Target, a nuclear transport factor 2 family protein from Aestuariivirga sp.: MGLDPVALVVSYHKALNRYDAEEVKRFFAPDARYLSPGVNGAIAGRDAIIAAFSAYFAEHPDQHAVDESIVALNPCAARSVWRLAATSTSTGEAYERRGTETVTFDESGLIVSVVVEDQ

Starting nanobody, numbered sequentially along the chain: QVQLQESGGGLVQAGGSLRLSCTVSGRTSRNSAIGWFRQAAGKGREFVAAMTWRVGLPYHTDSVKGRFTISKDSAKNTMYLQMNSLKPEDTAVYYCAHDEDGVLLYLLSAYDNWGQGTQVTVSS

Computed backbone of the complex, before any changes:
């Protein structure tokens, strides 16, 4: 026991902003699930999730995300309200997105679930 | 390493305006942010506003929202805090600071380099 889900999400988001897929991989349990409005259904499994992140980093190479808040929902889960800015590689135009993200951890502190909702 | 220098403080009447500048030198990470904090006499430092350096995402504390605006001029390596509709409660030393990781922009402990501060005094 003794997880700090808020601190874990902060560390996870730092890795995402560094675009380091190998660092990001270390946060996920092997059977983790990733759900997002941009994906019909769920991405299942760590390897598939990291492949999706690698493709995403290649398509959005200048993205930076910040958290407006991160709150613990329970000892093993936290929810972020986030914003990001990026440039479309196809149009060259800047854009912003915002939404929420709920990250759930197993007892060892590995991510078992990420649920993203764009707003 | 990153160095920060504030300027633009001074004495102003309530309702007036000031623009603070924070000139940044040295190497910054692609993810870094510059934040403004203030410290009234006898109080701790409190967050005012911040912006991510590369992409320009702003964040303002609620009490200054609509009155203060953070902005940047990348060509001059300068972050600005435009302060309008100043109140006596805004009197403080204003510091700019650098956060290497740019994730939680309001978190005081995330900032690793600080300027010397500039005094803002708002008279009634």
């Amino acid at each position: 026991m003794g997880l700090d889900p808020v601190a874990l999400v902060v560390s996870y988001h730092k890795a995402l902003n560094r675009y380091d897929a190998e660092e990001v991989k270390r946060f996920f349990a092997p059977d983790a699930r990733y759900l997002s409005p941009g994906v019909n259904g769920a991405i299942a499994g760590r390897d598939a999730i990291i492949a999706a992140f690698s493709a995403y980093f290649a398509e959005h190479p200048d993205q930076h995300a910040v958290d407006e808040s991160i709150v613990a929902l329970n000892p093993c889960a936290a929810r972020s309200v986030w914003r990001l800015a990026a440039t479309s590689t196809s149009t060259g135009e800047a854009y912003e997105r915002r939404g929420t993200e709920t990250v759930t951890f197993d007892e060892s502190g590995l991510i078992v679930s990420v649920v993203v909702e764009d707003q | 390493q990153v160095q920060l220098q504030e300027s633009g403080g001074g004495l102003v009447q309530a309702g007036g305006s000031l623009r603070l500048s924070c000139t940044v030198s040295g190497r910054t990470s692609r993810n870094s942010a510059i934040g403004w904090f203030r410290q009234a006499a006898g109080k701790g430092r409190e967050f005012v506003a911040a912006m991510t350096w590369r992409v320009g995402l702003p964040y303002h504390t609620d009490s200054v929202k609509g009155r203060f605006t953070i902005s940047k001029d990348s060509a001059k390596n300068t972050m600005y805090l435009q302060m309008n509709s100043l109140k006596p409660e805004d009197t403080a030393v204003y510091y700019c600071a650098h956060d290497e990781d740019g994730v939680l922009l309001y978190l005081l402990s995330a900032y690793d380099n600080w300027g010397q501060g500039t005094q803002v005094t708002v008279s009634s």

All structures and outcomes here were predicted by computation rather than measured at the bench.

## Variant 1: R30K

Arg30, in the binder's CDR1, only grazed the target's Tyr19, Pro61 and His64. Changing it to lysine was predicted to impair binding, and the nanobody could no longer be placed with confidence. Lysine kept the positive charge, so arginine's reach or hydrogen-bonding geometry may have mattered, though such faint contacts explained little.

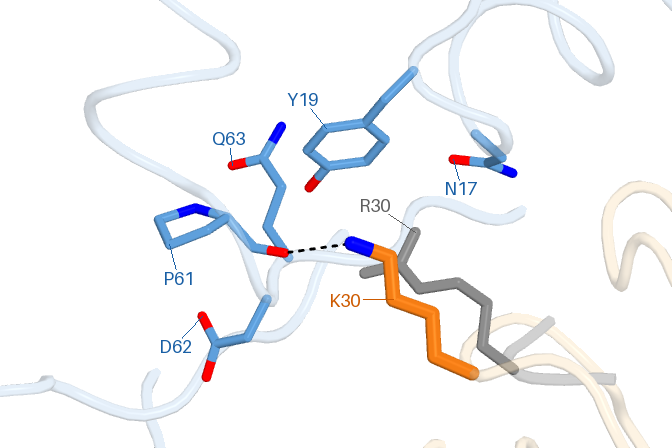
R30K near target Asn17, Tyr19 and Pro61, with the old side chain gray, the new one orange and target residues blue. In every panel, a dashed line is a polar contact in that particular model; the text counts only contacts that most of the models share.

## Variant 2: P58T/G102F

Binder Pro58 in CDR2 and Gly102 in CDR3 made backbone hydrogen bonds to target Arg83 and His64, respectively. With threonine and phenylalanine in their places, the modelled interaction got much weaker. No reliable pose emerged. A large ring may not have fitted where glycine brought the backbone close to the target, but the two effects could not be separated.

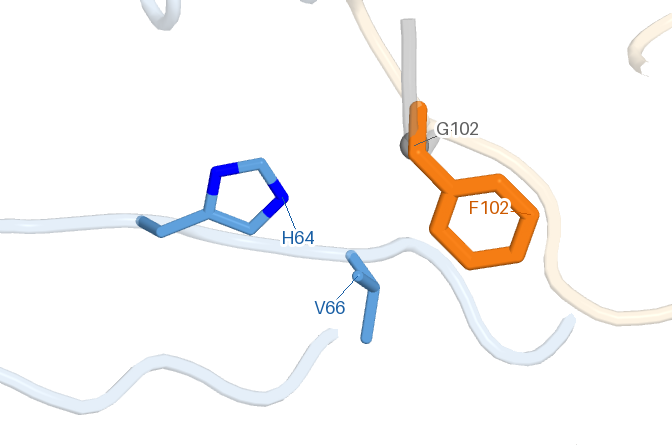
G102F beside target His64 and Val66.

## Variant 3: A110E

Ala110, in the binder's CDR3, had no lasting contact with the target. Glutamate here was predicted to improve binding greatly, and this variant became the running best. Glu110 formed a salt bridge with Lys14 on a target helix. The longer, acidic side chain probably reached a positive charge that alanine had no way to use.

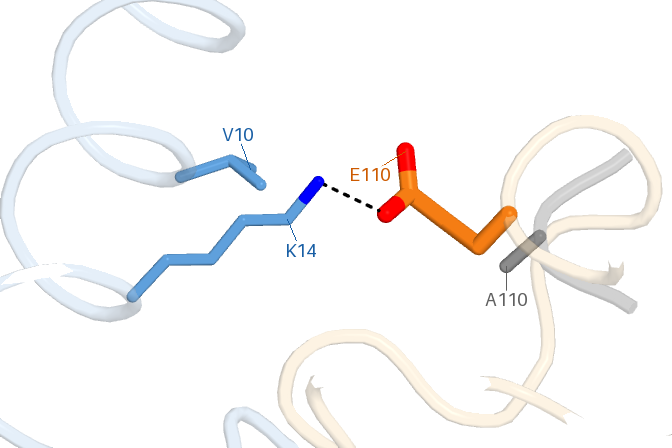
A110E with target Val10 and Lys14.

## Variant 4: G102V/V103P

Binder Gly102 hydrogen-bonded to target His64, while Val103 rested against target His13 and Lys14 and paired backbone to backbone with Asp67. The double mutation made the modelled interaction far weaker.

Val102 touched His64 without the hydrogen bond, and Pro103 kept Lys14 and Asp67 but lost His13. Binder Arg30 gained a bond to the backbone of target Asn17. Both new residues restrict backbone shape and may have strained the loop, although neither was tested alone.

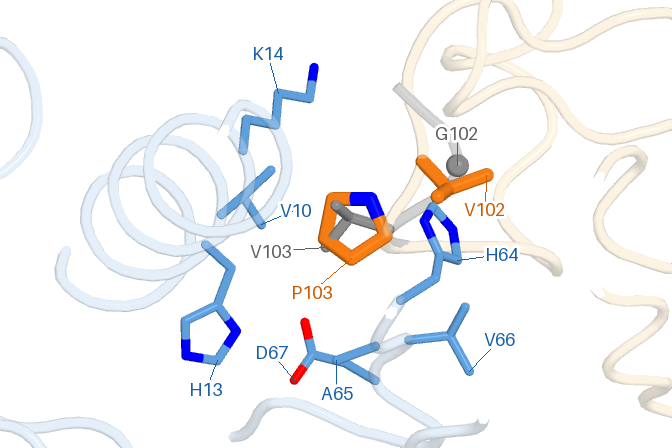
G102V/V103P among target His13, Lys14, His64 and Asp67.

## Variant 5: Y59I

Tyr59 in the binder's CDR2 lay against target Glu68 and hydrogen-bonded to its backbone. Isoleucine left predicted binding about the same and was not adopted. Ile59 still touched Glu68 but made no hydrogen bond. Binder Tyr106 also met Glu68, while binder Asn31 lost contact with target His64. The tyrosine's bond seemed either dispensable or compensated.

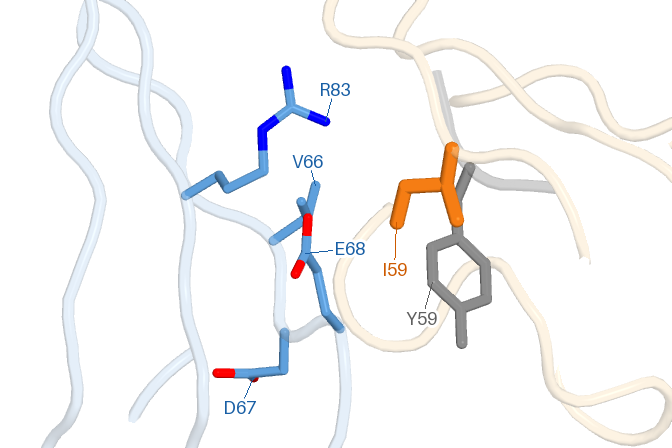
Y59I near target Glu68 and Arg83.

## Variant 6: V103T

Threonine replaced binder Val103, which contacted target His13, Lys14 and Asp67. The modelled interaction was essentially unchanged, so the running best kept valine. Thr103 held on to Lys14 and the backbone bond with Asp67 but lost His13, and binder Asn31 lost target His64. Threonine's similar branched shape probably preserved the backbone pairing.

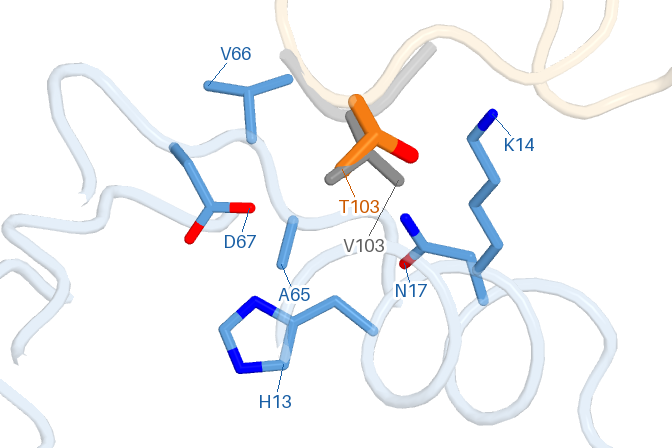
V103T with target His13, Lys14 and Asp67.

## Variant 7: R30N/L57I

In the running best, binder Arg30 hydrogen-bonded to the backbone of target Pro61, and Leu57 in CDR2 nestled among target Val66, Arg83, Leu84, Ala85 and Glu96. Together these mutations were predicted to impair binding.

The shorter Asn30 made no stable contact. Ile57 gained target His64 but lost Arg83 and Glu96, perhaps because isoleucine branches closer to the backbone than leucine. Either change could have been responsible.

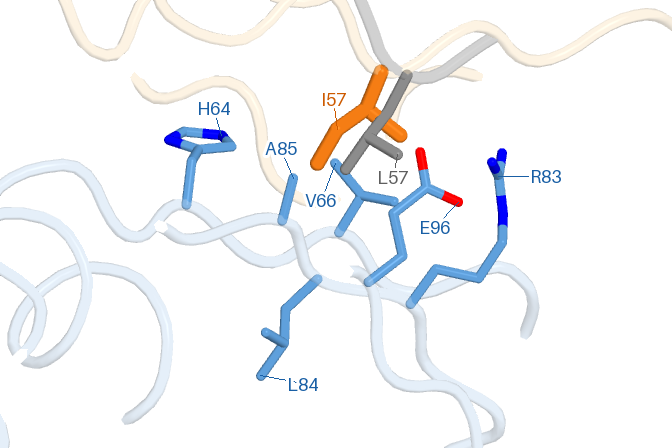
L57I against target His64, Val66, Arg83, Leu84, Ala85 and Glu96.

## Variant 8: N31Y

Binder Asn31 in CDR1 touched target Asn17 and His64 and hydrogen-bonded to the Asn17 backbone. With tyrosine there, the modelled interaction got weaker. Tyr31 lay against target Asn17 and Arg18, lacking both that bond and the His64 contact, while binder Tyr106 picked up target Glu68. A small amide apparently suited this spot better than a bulky ring.

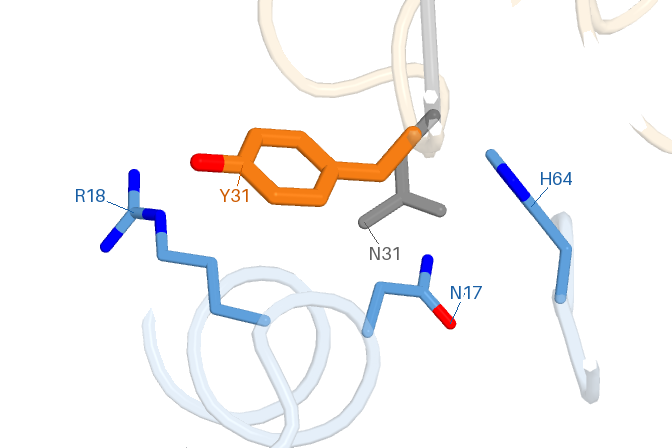
N31Y beside target Asn17, Arg18 and His64.

## Variant 9: L104Y

Leu104 in the binder's CDR3 sat against target Val10, Asp67 and Ile70. Its mutation to tyrosine was predicted to impair binding. Yet Tyr104 kept those partners, added target Ser69 and hydrogen-bonded to the Ile70 backbone. The contacts did not explain the result, though accommodating the larger ring may have carried a cost.

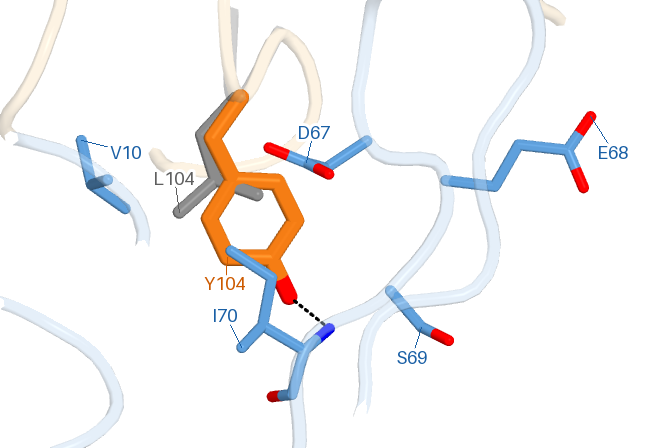
L104Y with target Val10, Asp67, Ser69 and Ile70.

## Variant 10: L57K/Y106K

Lysines replaced binder Leu57, which covered the target patch around Val66 and Leu84, and Tyr106, which touched target Ser69. A much weaker modelled interaction followed, with no dependable placement of the nanobody. Burying a charge against a partly nonpolar patch was a plausible cause, but losing the aromatic ring could also have contributed.

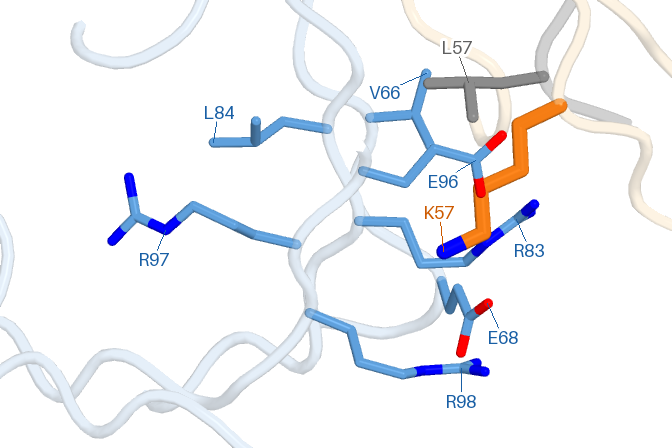
L57K, laid onto the earlier design's pose, near target Val66, Arg83, Leu84 and Glu96.

## Variant 11: R54S/E110Y

Binder Arg54 in CDR2 leaned on target Asp62 and bonded to its backbone, and Glu110 held the salt bridge to target Lys14. Replacing them with serine and tyrosine was predicted to impair binding severely. The pose became uncertain. Tyrosine could not supply the charge that seemed valuable in variant 3, and serine lacked arginine's reach, but each mutation's share remained unknown.

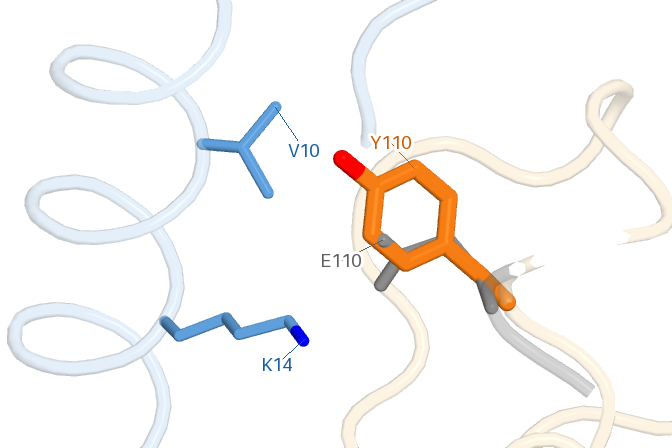
E110Y with target Val10 and Lys14.

## Variant 12: L57I/P58L

Binder Leu57 contacted the target strands at Val66, Arg83, Leu84, Ala85 and Glu96, while the backbone of Pro58 bonded to Arg83. The modelled interaction got weaker with this pair. Leu58 preserved the backbone bond, whereas Ile57 again traded Arg83 and Glu96 for target His64. The echo of variant 7 cast suspicion on isoleucine without isolating it.

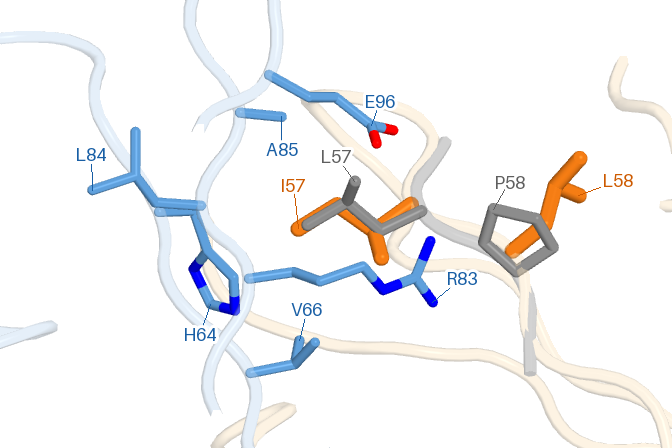
L57I/P58L among target His64, Val66, Arg83 and Glu96.

## Variant 13: P58S/L104H

Serine replaced binder Pro58, bonded through its backbone to target Arg83, and histidine replaced Leu104, which touched target Val10, Asp67 and Ile70. The combination was predicted to improve binding and joined A110E in the running best.

Ser58 kept the backbone bond. His104 lost Ile70 but stayed against Val10 and Asp67, adding a hydrogen bond to Asp67. Elsewhere, binder Val103 gained target Asn17 and binder Tyr106 gained target Glu68, while binder Asn31, Thr52 and Leu57 lost packing against target Asn17, His64 and Arg83, respectively. A compact polar ring may have suited the acidic Asp67, though removing proline's rigidity could also have helped.

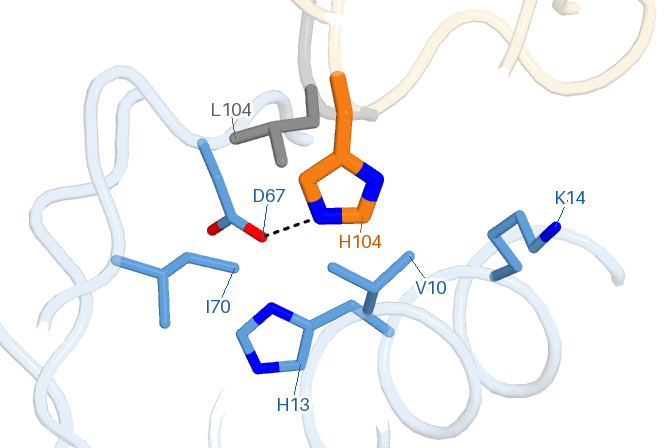
L104H near target Val10, Asp67 and Ile70.

## Variant 14: S32Y/Y59I

Binder Ser32 in CDR1 had no persistent target contact, and Tyr59 by now only brushed target Glu68. With both mutated, the modelled interaction got stronger, giving a new running best.

Tyr32 made no persistent contact either, and Ile59 merely skimmed target Glu68 and Arg83. However, binder Thr52 and Leu57 regained target His64 and Arg83, respectively, which suggested an indirect effect on how the loops sat. Y59I alone had been neutral, but in a different background, so the gain could not be firmly assigned to Tyr32.

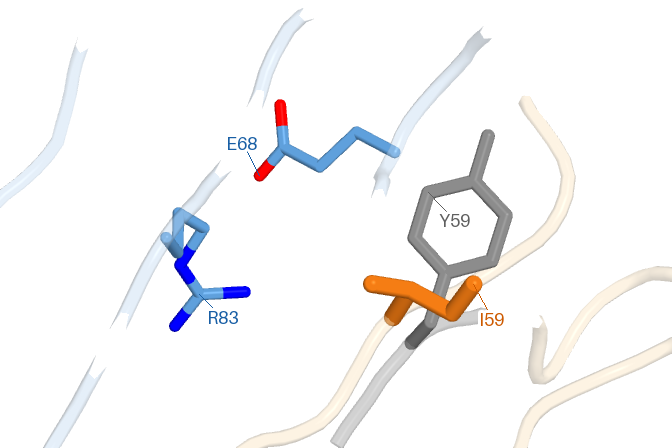
Y59I with target Glu68 and Arg83.

## Variant 15: D101W/Y106F

In the binder's CDR3, Asp101 touched target Lys14 and formed a salt bridge with Arg18, while Tyr106 rested on target Glu68 and Ser69. Tryptophan and phenylalanine at these positions were predicted to impair binding.

Trp101 contacted Lys14 and Arg18 without a salt bridge, and Phe106 added target Asp67. Binder Asn31 lost its bond to target Asn17, and binder Arg54 and Val103 lost packing against target Asp62 and Lys14, respectively. Removing an acid from beside the basic helix was a likely cost, though Y106F could not be cleared.

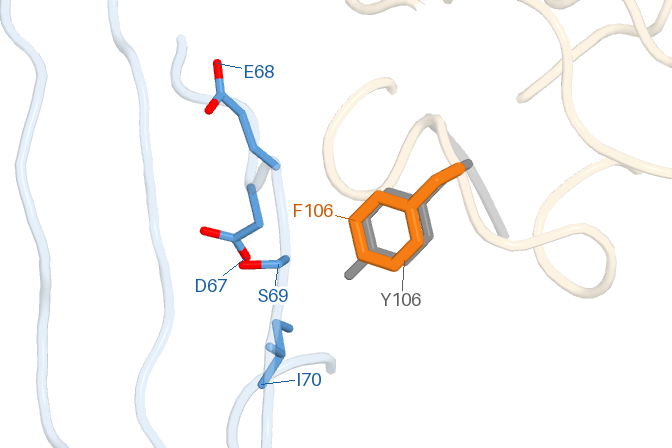
Y106F beside target Asp67, Glu68 and Ser69.

## Variant 16: S58D

Binder Ser58 met target Arg83 through a backbone hydrogen bond. Aspartate made no appreciable difference to predicted binding, and serine stayed. Asp58 kept the bond and added a salt bridge to Arg83. The attraction may only have repaid the cost of drawing both charges away from water.

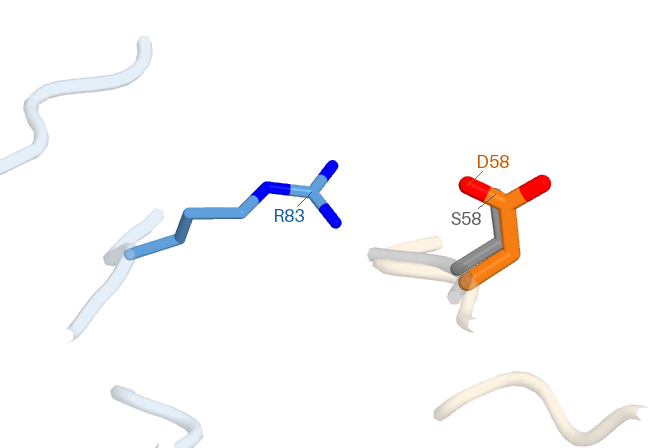
S58D with target Arg83.

## The overall best design

Variant 14 was the best overall, carrying S32Y/P58S/Y59I/L104H/A110E. Its modelled interaction was far stronger than that of the starting nanobody, and its interface was predicted with confidence.

Final sequence: QVQLQESGGGLVQAGGSLRLSCTVSGRTSRNYAIGWFRQAAGKGREFVAAMTWRVGLSIHTDSVKGRFTISKDSAKNTMYLQMNSLKPEDTAVYYCAHDEDGVHLYLLSEYDNWGQGTQVTVSS

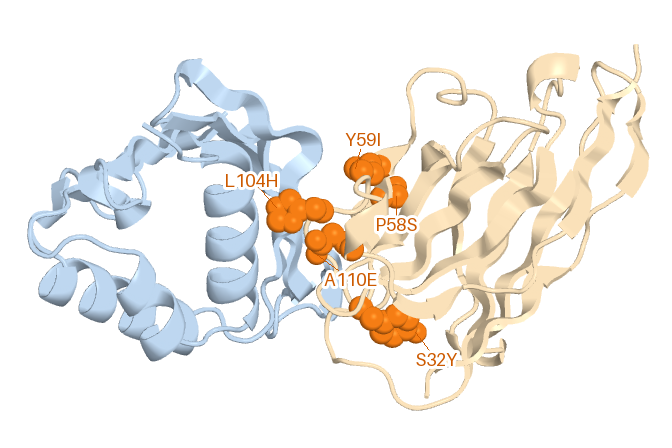
The whole final complex, with the target pale blue, the binder pale orange and side chains that differ from the start as orange spheres.

## What this target wanted from a binder

The predictions favored acidic binder residues facing the target's basic helix. Glu110 opposite Lys14 was the clearest single gain, and Asp101 opposite Arg18 appeared worth keeping. Charge pairing depended on location, since a salt bridge to target Arg83 brought no clear benefit.

Along the target's strands, the favored binder made backbone hydrogen bonds from Gly102 to His64, from valine or threonine at 103 to Asp67, and from position 58 to Arg83. It placed leucine at 57 on the target patch around Val66 and Leu84, and histidine at 104 beside target Asp67. Binder Arg30, Asn31 and Arg54 supplied hydrogen bonds to the target backbone at Pro61, Asn17 and Asp62. His104 with Ser58, and Tyr32 with Ile59, showed their benefit only as pairs.

The predictions disfavored replacing binder Arg30 and putting tyrosine at 31 or 104. On the less certain evidence of paired mutations, they also argued against a bulky side chain at 102, isoleucine or lysine at 57, and aromatic rings in place of the acids at 101 and 110.